# An antibody Fv against a DUF2262 domain protein

The binder, an antibody Fv, covered an acidic surface on the DUF2262 domain-containing protein of Myroides pelagicus, where strands bearing hydrophobic side chains met loops and helices rich in glutamate.

Target sequence: MKLTAEHFVPSEYDEQTLERIIEINEFPVILSIFNADDNLEEILVDVNQTMEHLTELNKKGIQLITDKLFKTYSKKHSISQEEFAADFNLVSLYFTGDGEAEFTYEGNEEIFGEQIVCISLVNGRFEKDIAVEG

Starting Fv: VH: EVQLVQSGAEVKKPGESLKISCKASGYTSFYYAIGWVRQMPGKGLEWMGIIWIQLSYARYSPSFQGQVTISADKSISTAYLQWSSLKASDTAMYYCARFYGNKRYFKYWGQGTLVTVSS VL: DIQMTQSPSSLSASVGDRVTITCQASQDIRDKLNWYQQKPGKAPKLLIYDATTLQTGVPSRFSGSGSGTDFTLTISSLQPEDIATYYCQQSDLSMPITFGQGTKVEIK

The predicted pose of the binder on its target:
């Protein structure tokens, strides 16, 4: 489905942010757009291109997270690399324009507790910086 | 640690409305979800639905869609289960539980709310 | 919908006995099965997830096995505090979430 401005509503947390809840694998994912300038239609192009390739991008994102975090975060756990990767769920996509988006994940609760993992997509490629927050 | 505290037992008559609550605490993520589970007297566990509290986004079991309303007050981290018109067959124990989407399990459970509906 | 069928519906065993409970899924769910214990008058408690992984704090006499459609919960040496009803729950990717009908375990 092609997303347009009418598919989004203002965020209750930030009047400059537009939000829509989508479902991926039967779970809700928050799709957000930072709309501070008169560039919403340009951001929507990025949104629709990302959504069109989301399955492949999600796979690459989880692979990046796994490559960077598995050894450090799995030390105290009897878990394979494949199980570690399979436990990530995408929970948020945040678009700011100029081809930039942030993907936010929840991982295995026994490993990450209530922490989240964030990675940045810039012009169709993930940056190597990974943030673990919470 | 995650804790779920449910509202107290209820004794109601058929046709009355009811709203029971489940308050979550203990370092929950923004994306946390709470499931509602029914247990009729002497029967097993039945999943009713899940709510992502901060999103006010609910998913219902097909068996309970249209039968109950699942809602939240995000300012107090509280989920609700609500009937507009109770039936005697709604007599049951109702549990809330912290749902983790990565393993699709219910790890932390509330103490339960007994609802008795009789004339 | 994925139907979960437990066997037996109830059992009675002596302290120290090995107890085996089975759960059958109506379709292949890989290793995506969880087990819960519910003691009388209490909320359920997660025992095992992903068919075989013990939740932290669960006694080692509990174990899980199986994959595909057939799963087993084993108590290697039944203790008095293990009197409970045990439920399986499929955790495959599809909704709705479904539980088995339960297996009641009693002491002779």
């Amino acid at each position: 489905m092609k997303l347009t401005a009418e598919h989004f509503v203002p965020s209750e947390y930030d009047e400059q942010t537009l939000e829509r809840i989508i479902e991926i694998n039967e779970f809700p994912v928050i799709l957000s757009i930072f709309n501070a300038d008169d560039n919403l239609e340009e951001i929507l192009v990025d949104v629709n291109q990302t959504m069109e390739h989301l399955t492949e991008l999600n796979k690459k994102g989880i692979q990046l997270i796994t490559d960077k975090l598995f050894k450090t975060y799995s030390k105290k756990h009897s878990i394979s690399q494949e199980e570690f990767a399979a436990d990530f769920n995408l929970v948020s996509l945040y678009f700011t324009g100029d081809g930039e988006a942030e993907f936010t994940y929840e991982g295995n609760e026994e490993i990450f507790g209530e922490q989240i993992v964030c990675i940045s997509l810039v012009n169709g490629r993930f940056e190597k910086d990974i943030a673990v927050e919470g | 640690e995650v804790q779920l505290v449910q509202s107290g037992a209820e004794v109601k008559k058929p046709g009355e409305s009811l709203k029971i609550s489940c308050k979550a605490s203990g370092y929950t993520s923004f994306y946390y979800a709470i499931g509602w589970v029914r247990q009729m007297p002497g029967k097993g566990l039945e999943w009713m639905g899940i709510i992502w509290i901060q999103l006010s986004y609910a998913r219902y079991s097909p068996s309970f869609q249209g039968q109950v309303t699942i809602s939240a007050d995000k300012s107090i981290s509280t989920a609700y289960l609500q009937w507009s018109s109770l039936k005697a067959s709604d007599t049951a124990m109702y549990y809330c539980a912290r749902f983790y989407g990565n393993k699709r399990y219910f790890k932390y459970w509330g103490q339960g709310t007994l609802v008795t509906v009789s004339s | 919908d994925i139907q979960m069928t437990q066997s037996p519906s109830s059992l009675s065993a002596s302290v120290g006995d090995r107890v085996t409970i089975t759960c059958q899924a109506s379709q292949d769910i890989r290793d995506k099965l969880n087990w819960y214990q519910q003691k009388p008058g209490k909320a359920p408690k997660l025992l095992i997830y992903d068919a075989t992984t013990l939740q932290t704090g669960v006694p080692s006499r509990f174990s899980g096995s199986g994959s595909g459609t057939d799963f087993t919960l084993t108590i290697s040496s039944l203790q008095p505090e293990d009197i409970a009803t045990y439920y399986c729950q499929q955790s495959d990717l599809s909704m709705p979430i479904t539980f088995g009908q339960g297996t009641k375990v009693e002491i002779k």

Residues were numbered sequentially along each chain, without an antibody scheme. Those marked heavy or light belonged to the binder, and all others to the target. Every structure and binding effect described here was predicted, not measured. Each step mutated the incumbent, the best design up to that point.

## Step 1: heavy Ser29→Lys, Lys103→His and Tyr105→Asn

These mutations probably weakened binding, according to the prediction. Heavy Lys29 reached the Gln115 backbone but gave up serine's hydrogen bonds to Glu106 and Glu114. Heavy His103 replaced a salt bridge to Asp87 with a hydrogen bond, plausibly a poorer match for a carboxylate. Heavy position 105 lost only marginal contacts. The starting design remained the incumbent.

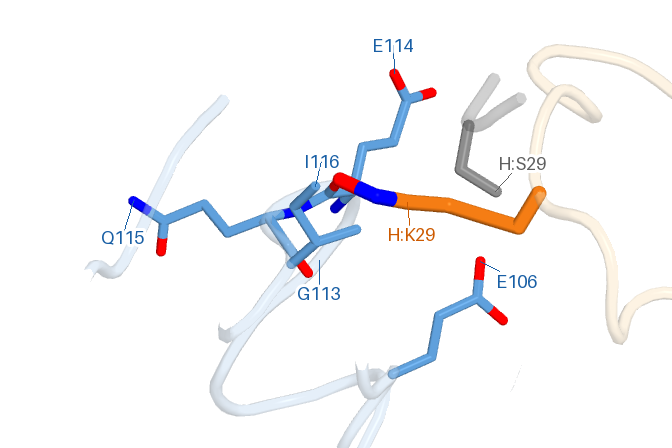
Heavy Ser29→Lys, old side chain gray and new orange, with target Glu106, Glu114 and Gln115 in blue. Only one of the repeated predictions is pictured each time, with dashes for its possible hydrogen bonds; the discussion ignores those that don't recur across predictions.

## Step 2: heavy Tyr31→Ser and light Leu93→Phe

For this pair, the computed verdict was favorable. Heavy Tyr31 had rested on target Ile30, Val91 and Ser92. The smaller serine instead hydrogen-bonded to Asn89 and Glu106, while heavy Phe30 settled against Val91. Light Phe93 only grazed Glu26, so the serine seemed the likelier cause, though it was not tested alone. Both mutations were carried forward.

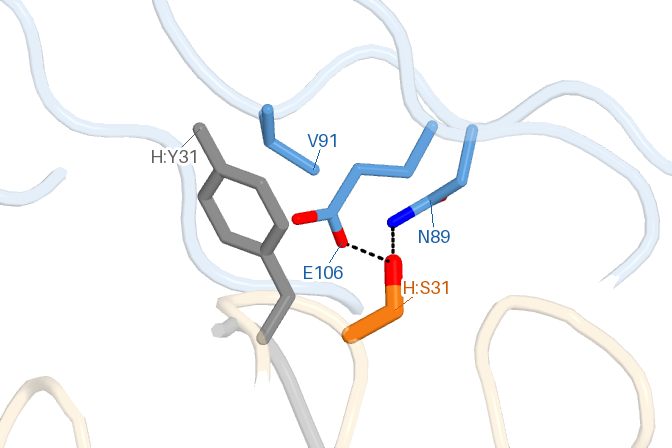
Heavy Tyr31→Ser near target Asn89, Val91 and Glu106, with the old binder laid onto the new pose.

## Step 3: heavy Tyr57→Arg and light Asp92→Tyr

The model suggested that these mutations hindered recognition. Heavy Tyr57 had lain against Ile21, Glu23 and Pro28 and hydrogen-bonded to Glu23. Arginine formed a salt bridge with Glu23 but left the two nonpolar residues, and the pose shifted. Light Tyr92 made no lasting contact. The incumbent stood.

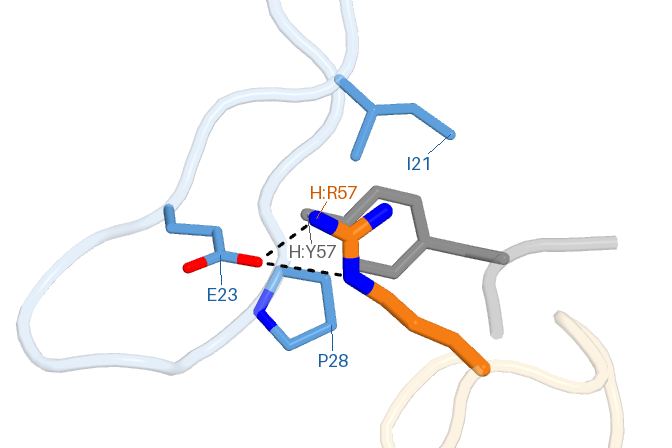
Heavy Tyr57→Arg beside target Ile21, Glu23 and Pro28.

## Step 4: heavy Leu55→Phe and Asn102→Asp

With these mutations introduced, predicted binding stayed about the same. Heavy Phe55 extended leucine's contact with Pro28 to target Ile21, Val29, Ile30 and Val91. Heavy Asp102, lacking an amide donor, lost the hydrogen bond to the Ala86 backbone. Gain and loss may have canceled, and neither mutation was kept.

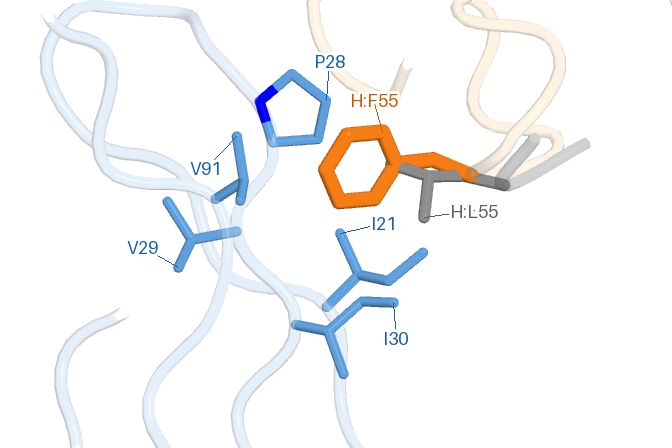
Heavy Leu55→Phe among target Ile21, Pro28, Val29, Ile30 and Val91.

## Step 5: heavy Ser31→Thr and light Ser94→Arg

This pair probably loosened binding in the model. Heavy Thr31 preserved the hydrogen bonds to Glu106 but merely pressed against Asn89, where serine had bonded, perhaps because of its extra methyl group. Light position 94 stayed at the fringe of Glu26. The pair was dropped.

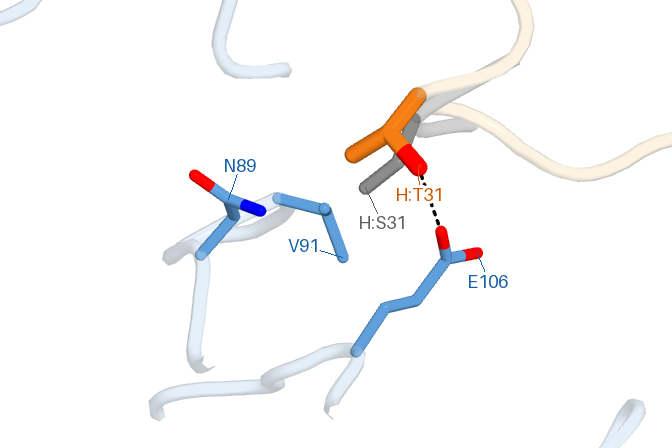
Heavy Ser31→Thr with target Asn89, Val91 and Glu106.

## Step 6: heavy Phe30→Pro, heavy Tyr100→Phe and light Phe93→Arg

Here the predicted verdict was unfavorable. Heavy Phe30 had contacted Val91 and made a backbone hydrogen bond to Glu106. Proline, which has no backbone NH, lost both, making it the likeliest cause. Heavy Phe100 still leaned on Glu109, and light Arg93 hardly reached Glu26. The incumbent was retained.

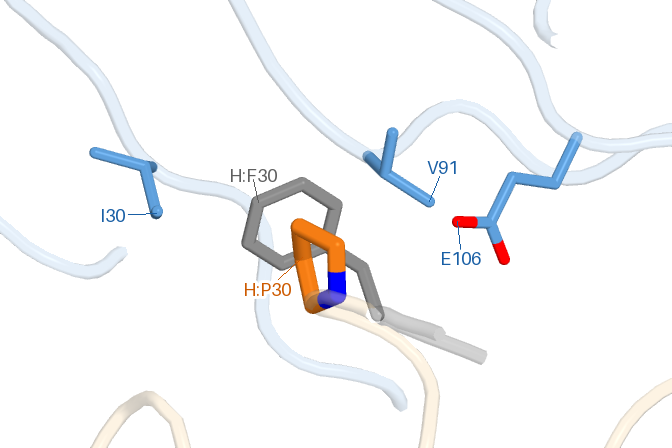
Heavy Phe30→Pro near target Ile30, Val91 and Glu106.

## Step 7: heavy Tyr57→Glu and light Ser94→Asn

The model suggested little effect on recognition. Heavy Glu57 abandoned tyrosine's contacts and brought a like charge near Glu23, while light Asn94 remained peripheral. The pose shifted, and heavy Val2 picked up Glu109 and Glu110. Similar gains had accompanied the decline in step 3, so the contacts did not explain this tolerance. Neither mutation was adopted.

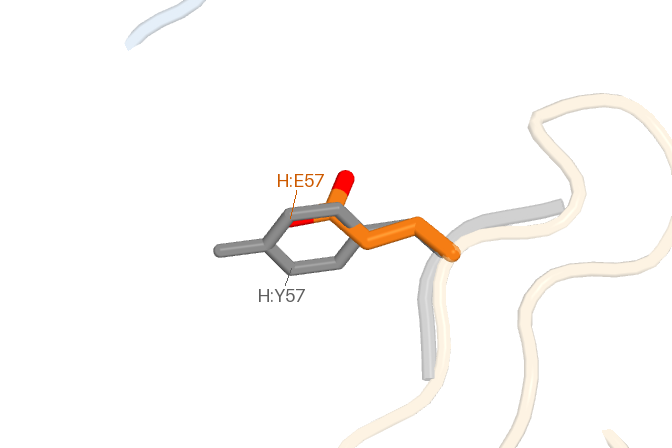
Heavy Tyr57→Glu, with the old binder laid onto the new pose and no target residue near enough to draw.

## Step 8: heavy Ser31→His and Arg59→Gln

Once these mutations were introduced, computed binding weakened. Heavy His31 rested on Val91 and Glu106 without serine's hydrogen bonds. Heavy Gln59 traded the Glu23 salt bridge for hydrogen bonds to Glu23 and the Glu26 backbone. Salt bridges from heavy Arg98 to Glu109 and heavy Arg104 to Glu26 also vanished, a likely cost on so acidic a surface. The incumbent held.

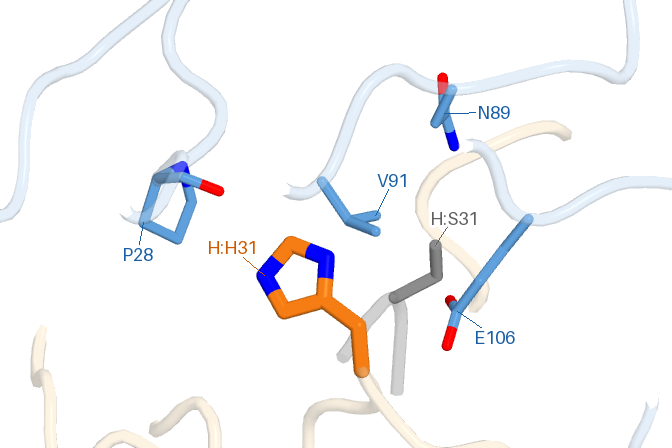
Heavy Ser31→His with target Pro28, Asn89, Val91 and Glu106.

## Step 9: heavy Ser29→Gly, heavy Phe30→Ile and light Asp92→Ser

These mutations probably tightened binding, by the prediction. Heavy Ile30 kept the Val91 contact and the backbone bond to Glu106, and added target Ile30, a natural partner for a branched aliphatic chain. Heavy Gly29 surrendered a hydrogen bond to Glu106, but heavy Tyr100 gained one to Glu109. Light Ser92 removed a negative charge near Glu26, possibly easing repulsion. The three could not be credited separately, and all entered the new incumbent.

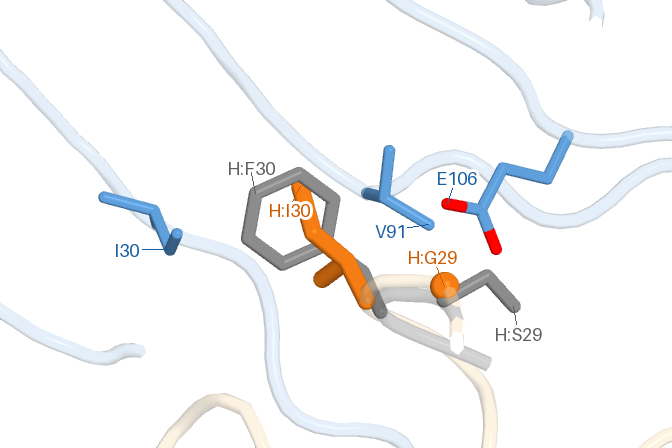
Heavy Phe30→Ile and Ser29→Gly beside target Ile30, Val91 and Glu106.

## Step 10: heavy Phe99→Leu and Tyr105→Ala

For these mutations, the modelled verdict was unfavorable. Neither original residue had touched the target consistently, and heavy Leu99 even gained Phe27. However, heavy Ile30 left target Ile30, and heavy Tyr100 lost its hydrogen bond to Glu109. The two aromatic rings may have supported the binding loops from within. Both were retained.

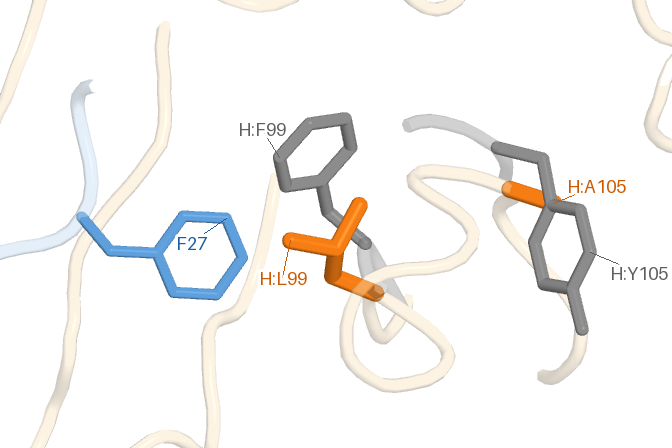
Heavy Phe99→Leu and Tyr105→Ala with target Phe27.

## Step 11: heavy Tyr57→Phe and Arg104→Tyr

The model suggested that this pair impaired recognition. Heavy Phe57 preserved the ring's packing but had no hydroxyl for Glu23. Heavy Arg104 had bridged to Glu26, bonded to the Asn25 backbone and lain against Phe27; tyrosine only brushed all three. Given the tolerance in step 7, the arginine was plausibly the greater loss. The incumbent was unchanged.

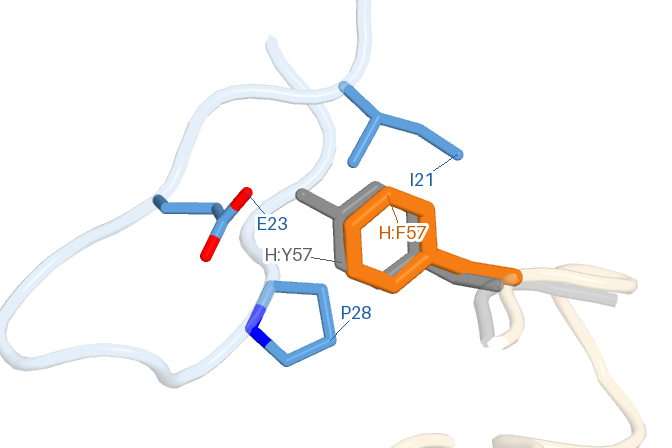
Heavy Tyr57→Phe against target Ile21, Glu23 and Pro28.

## Step 12: heavy Tyr32→Leu, heavy Gln54→Arg and light Ile97→Ala

With this trio introduced, binding was expected to stay about level. None of these positions held a persistent target contact before or after, although heavy Tyr27 moved from Glu114 to Glu106 and Glu109. An added positive charge without a partner apparently offered little. None was kept.

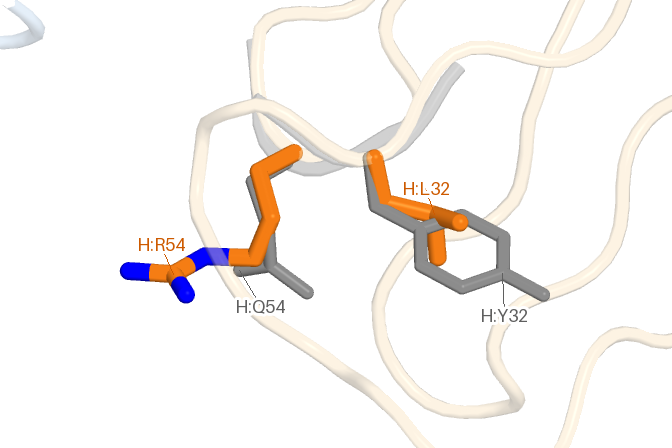
Heavy Tyr32→Leu and Gln54→Arg, with no target residue near enough to draw.

## Step 13: heavy Ser31→Arg, Leu55→Val and Arg98→Tyr

These mutations probably left the binder far weaker, as modelled. Heavy Arg31 formed a salt bridge with Glu106 but left Asn89, and heavy Tyr98 forfeited the salt bridge to Glu109. Heavy Val55 kept leucine's contacts and added Ile21. Bulk at heavy position 31 and lost charge at 98 were plausible causes, though neither was isolated. All were discarded.

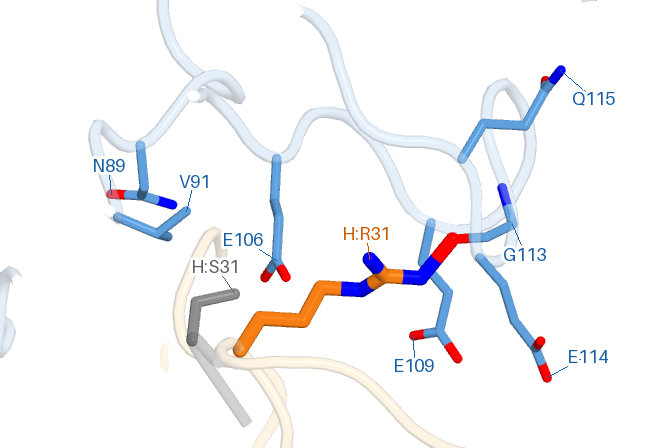
Heavy Ser31→Arg with target Asn89, Glu106, Glu109 and Gly113.

## Step 14: heavy Lys107→Gly and light Pro96→Gly

For this pair, the computed verdict was neutral. Neither position engaged the target steadily, before or after. Some contacts lapsed elsewhere, including the salt bridge from heavy Arg59 to Glu23, while light Phe93 gained contact with Glu26. The incumbent stayed.

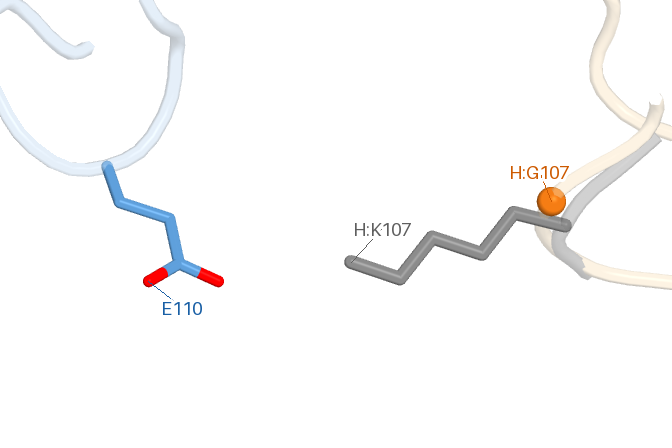
Heavy Lys107→Gly with target Glu110.

## What the target favored

The best design came from step 9 and carried heavy Ser29→Gly, Phe30→Ile and Tyr31→Ser with light Asp92→Ser and Leu93→Phe. It was predicted to bind better than the starting Fv, through a confidently modelled interface.

Final Fv: VH: EVQLVQSGAEVKKPGESLKISCKASGYTGISYAIGWVRQMPGKGLEWMGIIWIQLSYARYSPSFQGQVTISADKSISTAYLQWSSLKASDTAMYYCARFYGNKRYFKYWGQGTLVTVSS VL: DIQMTQSPSSLSASVGDRVTITCQASQDIRDKLNWYQQKPGKAPKLLIYDATTLQTGVPSRFSGSGSGTDFTLTISSLQPEDIATYYCQQSSFSMPITFGQGTKVEIK

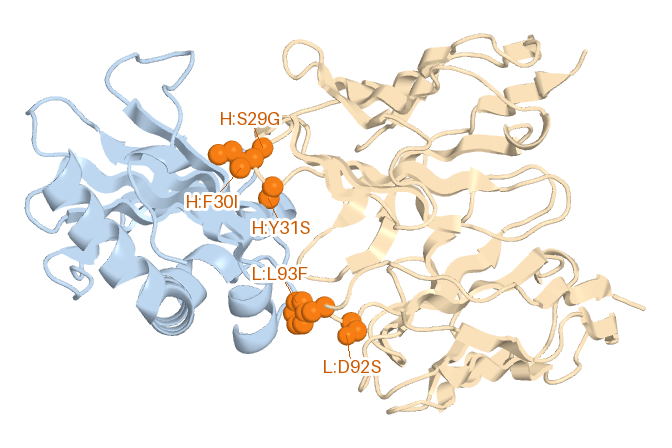
The final complex, target pale blue and binder pale orange, with side chains that differ from the start as orange spheres.

The predictions favored an interface carried by the heavy chain. Heavy position 30 suited a hydrophobic side chain facing target Ile30 and Val91, with a backbone NH free for Glu106. Heavy position 31 suited a small serine beside Asn89 and Glu106. Heavy Trp52, Leu55 and Tyr57 covered the nonpolar patch around Pro28, although evidence for requiring the tyrosine was mixed.

Around that patch, the favored design paired positive side chains with specific carboxylates: heavy Arg98 with Glu109, Lys103 with Asp87 and Arg104 with Glu26. Heavy Arg59 with Glu23 appeared less essential. Subject to the caveat that mutations came in groups, the predictions argued against proline at heavy position 30, anything larger than serine at 31, trimming heavy Phe99 and Tyr105, and neutralizing heavy positions 98, 103 and 104. No step that introduced a new lysine or arginine improved predicted binding, despite the target's acidity.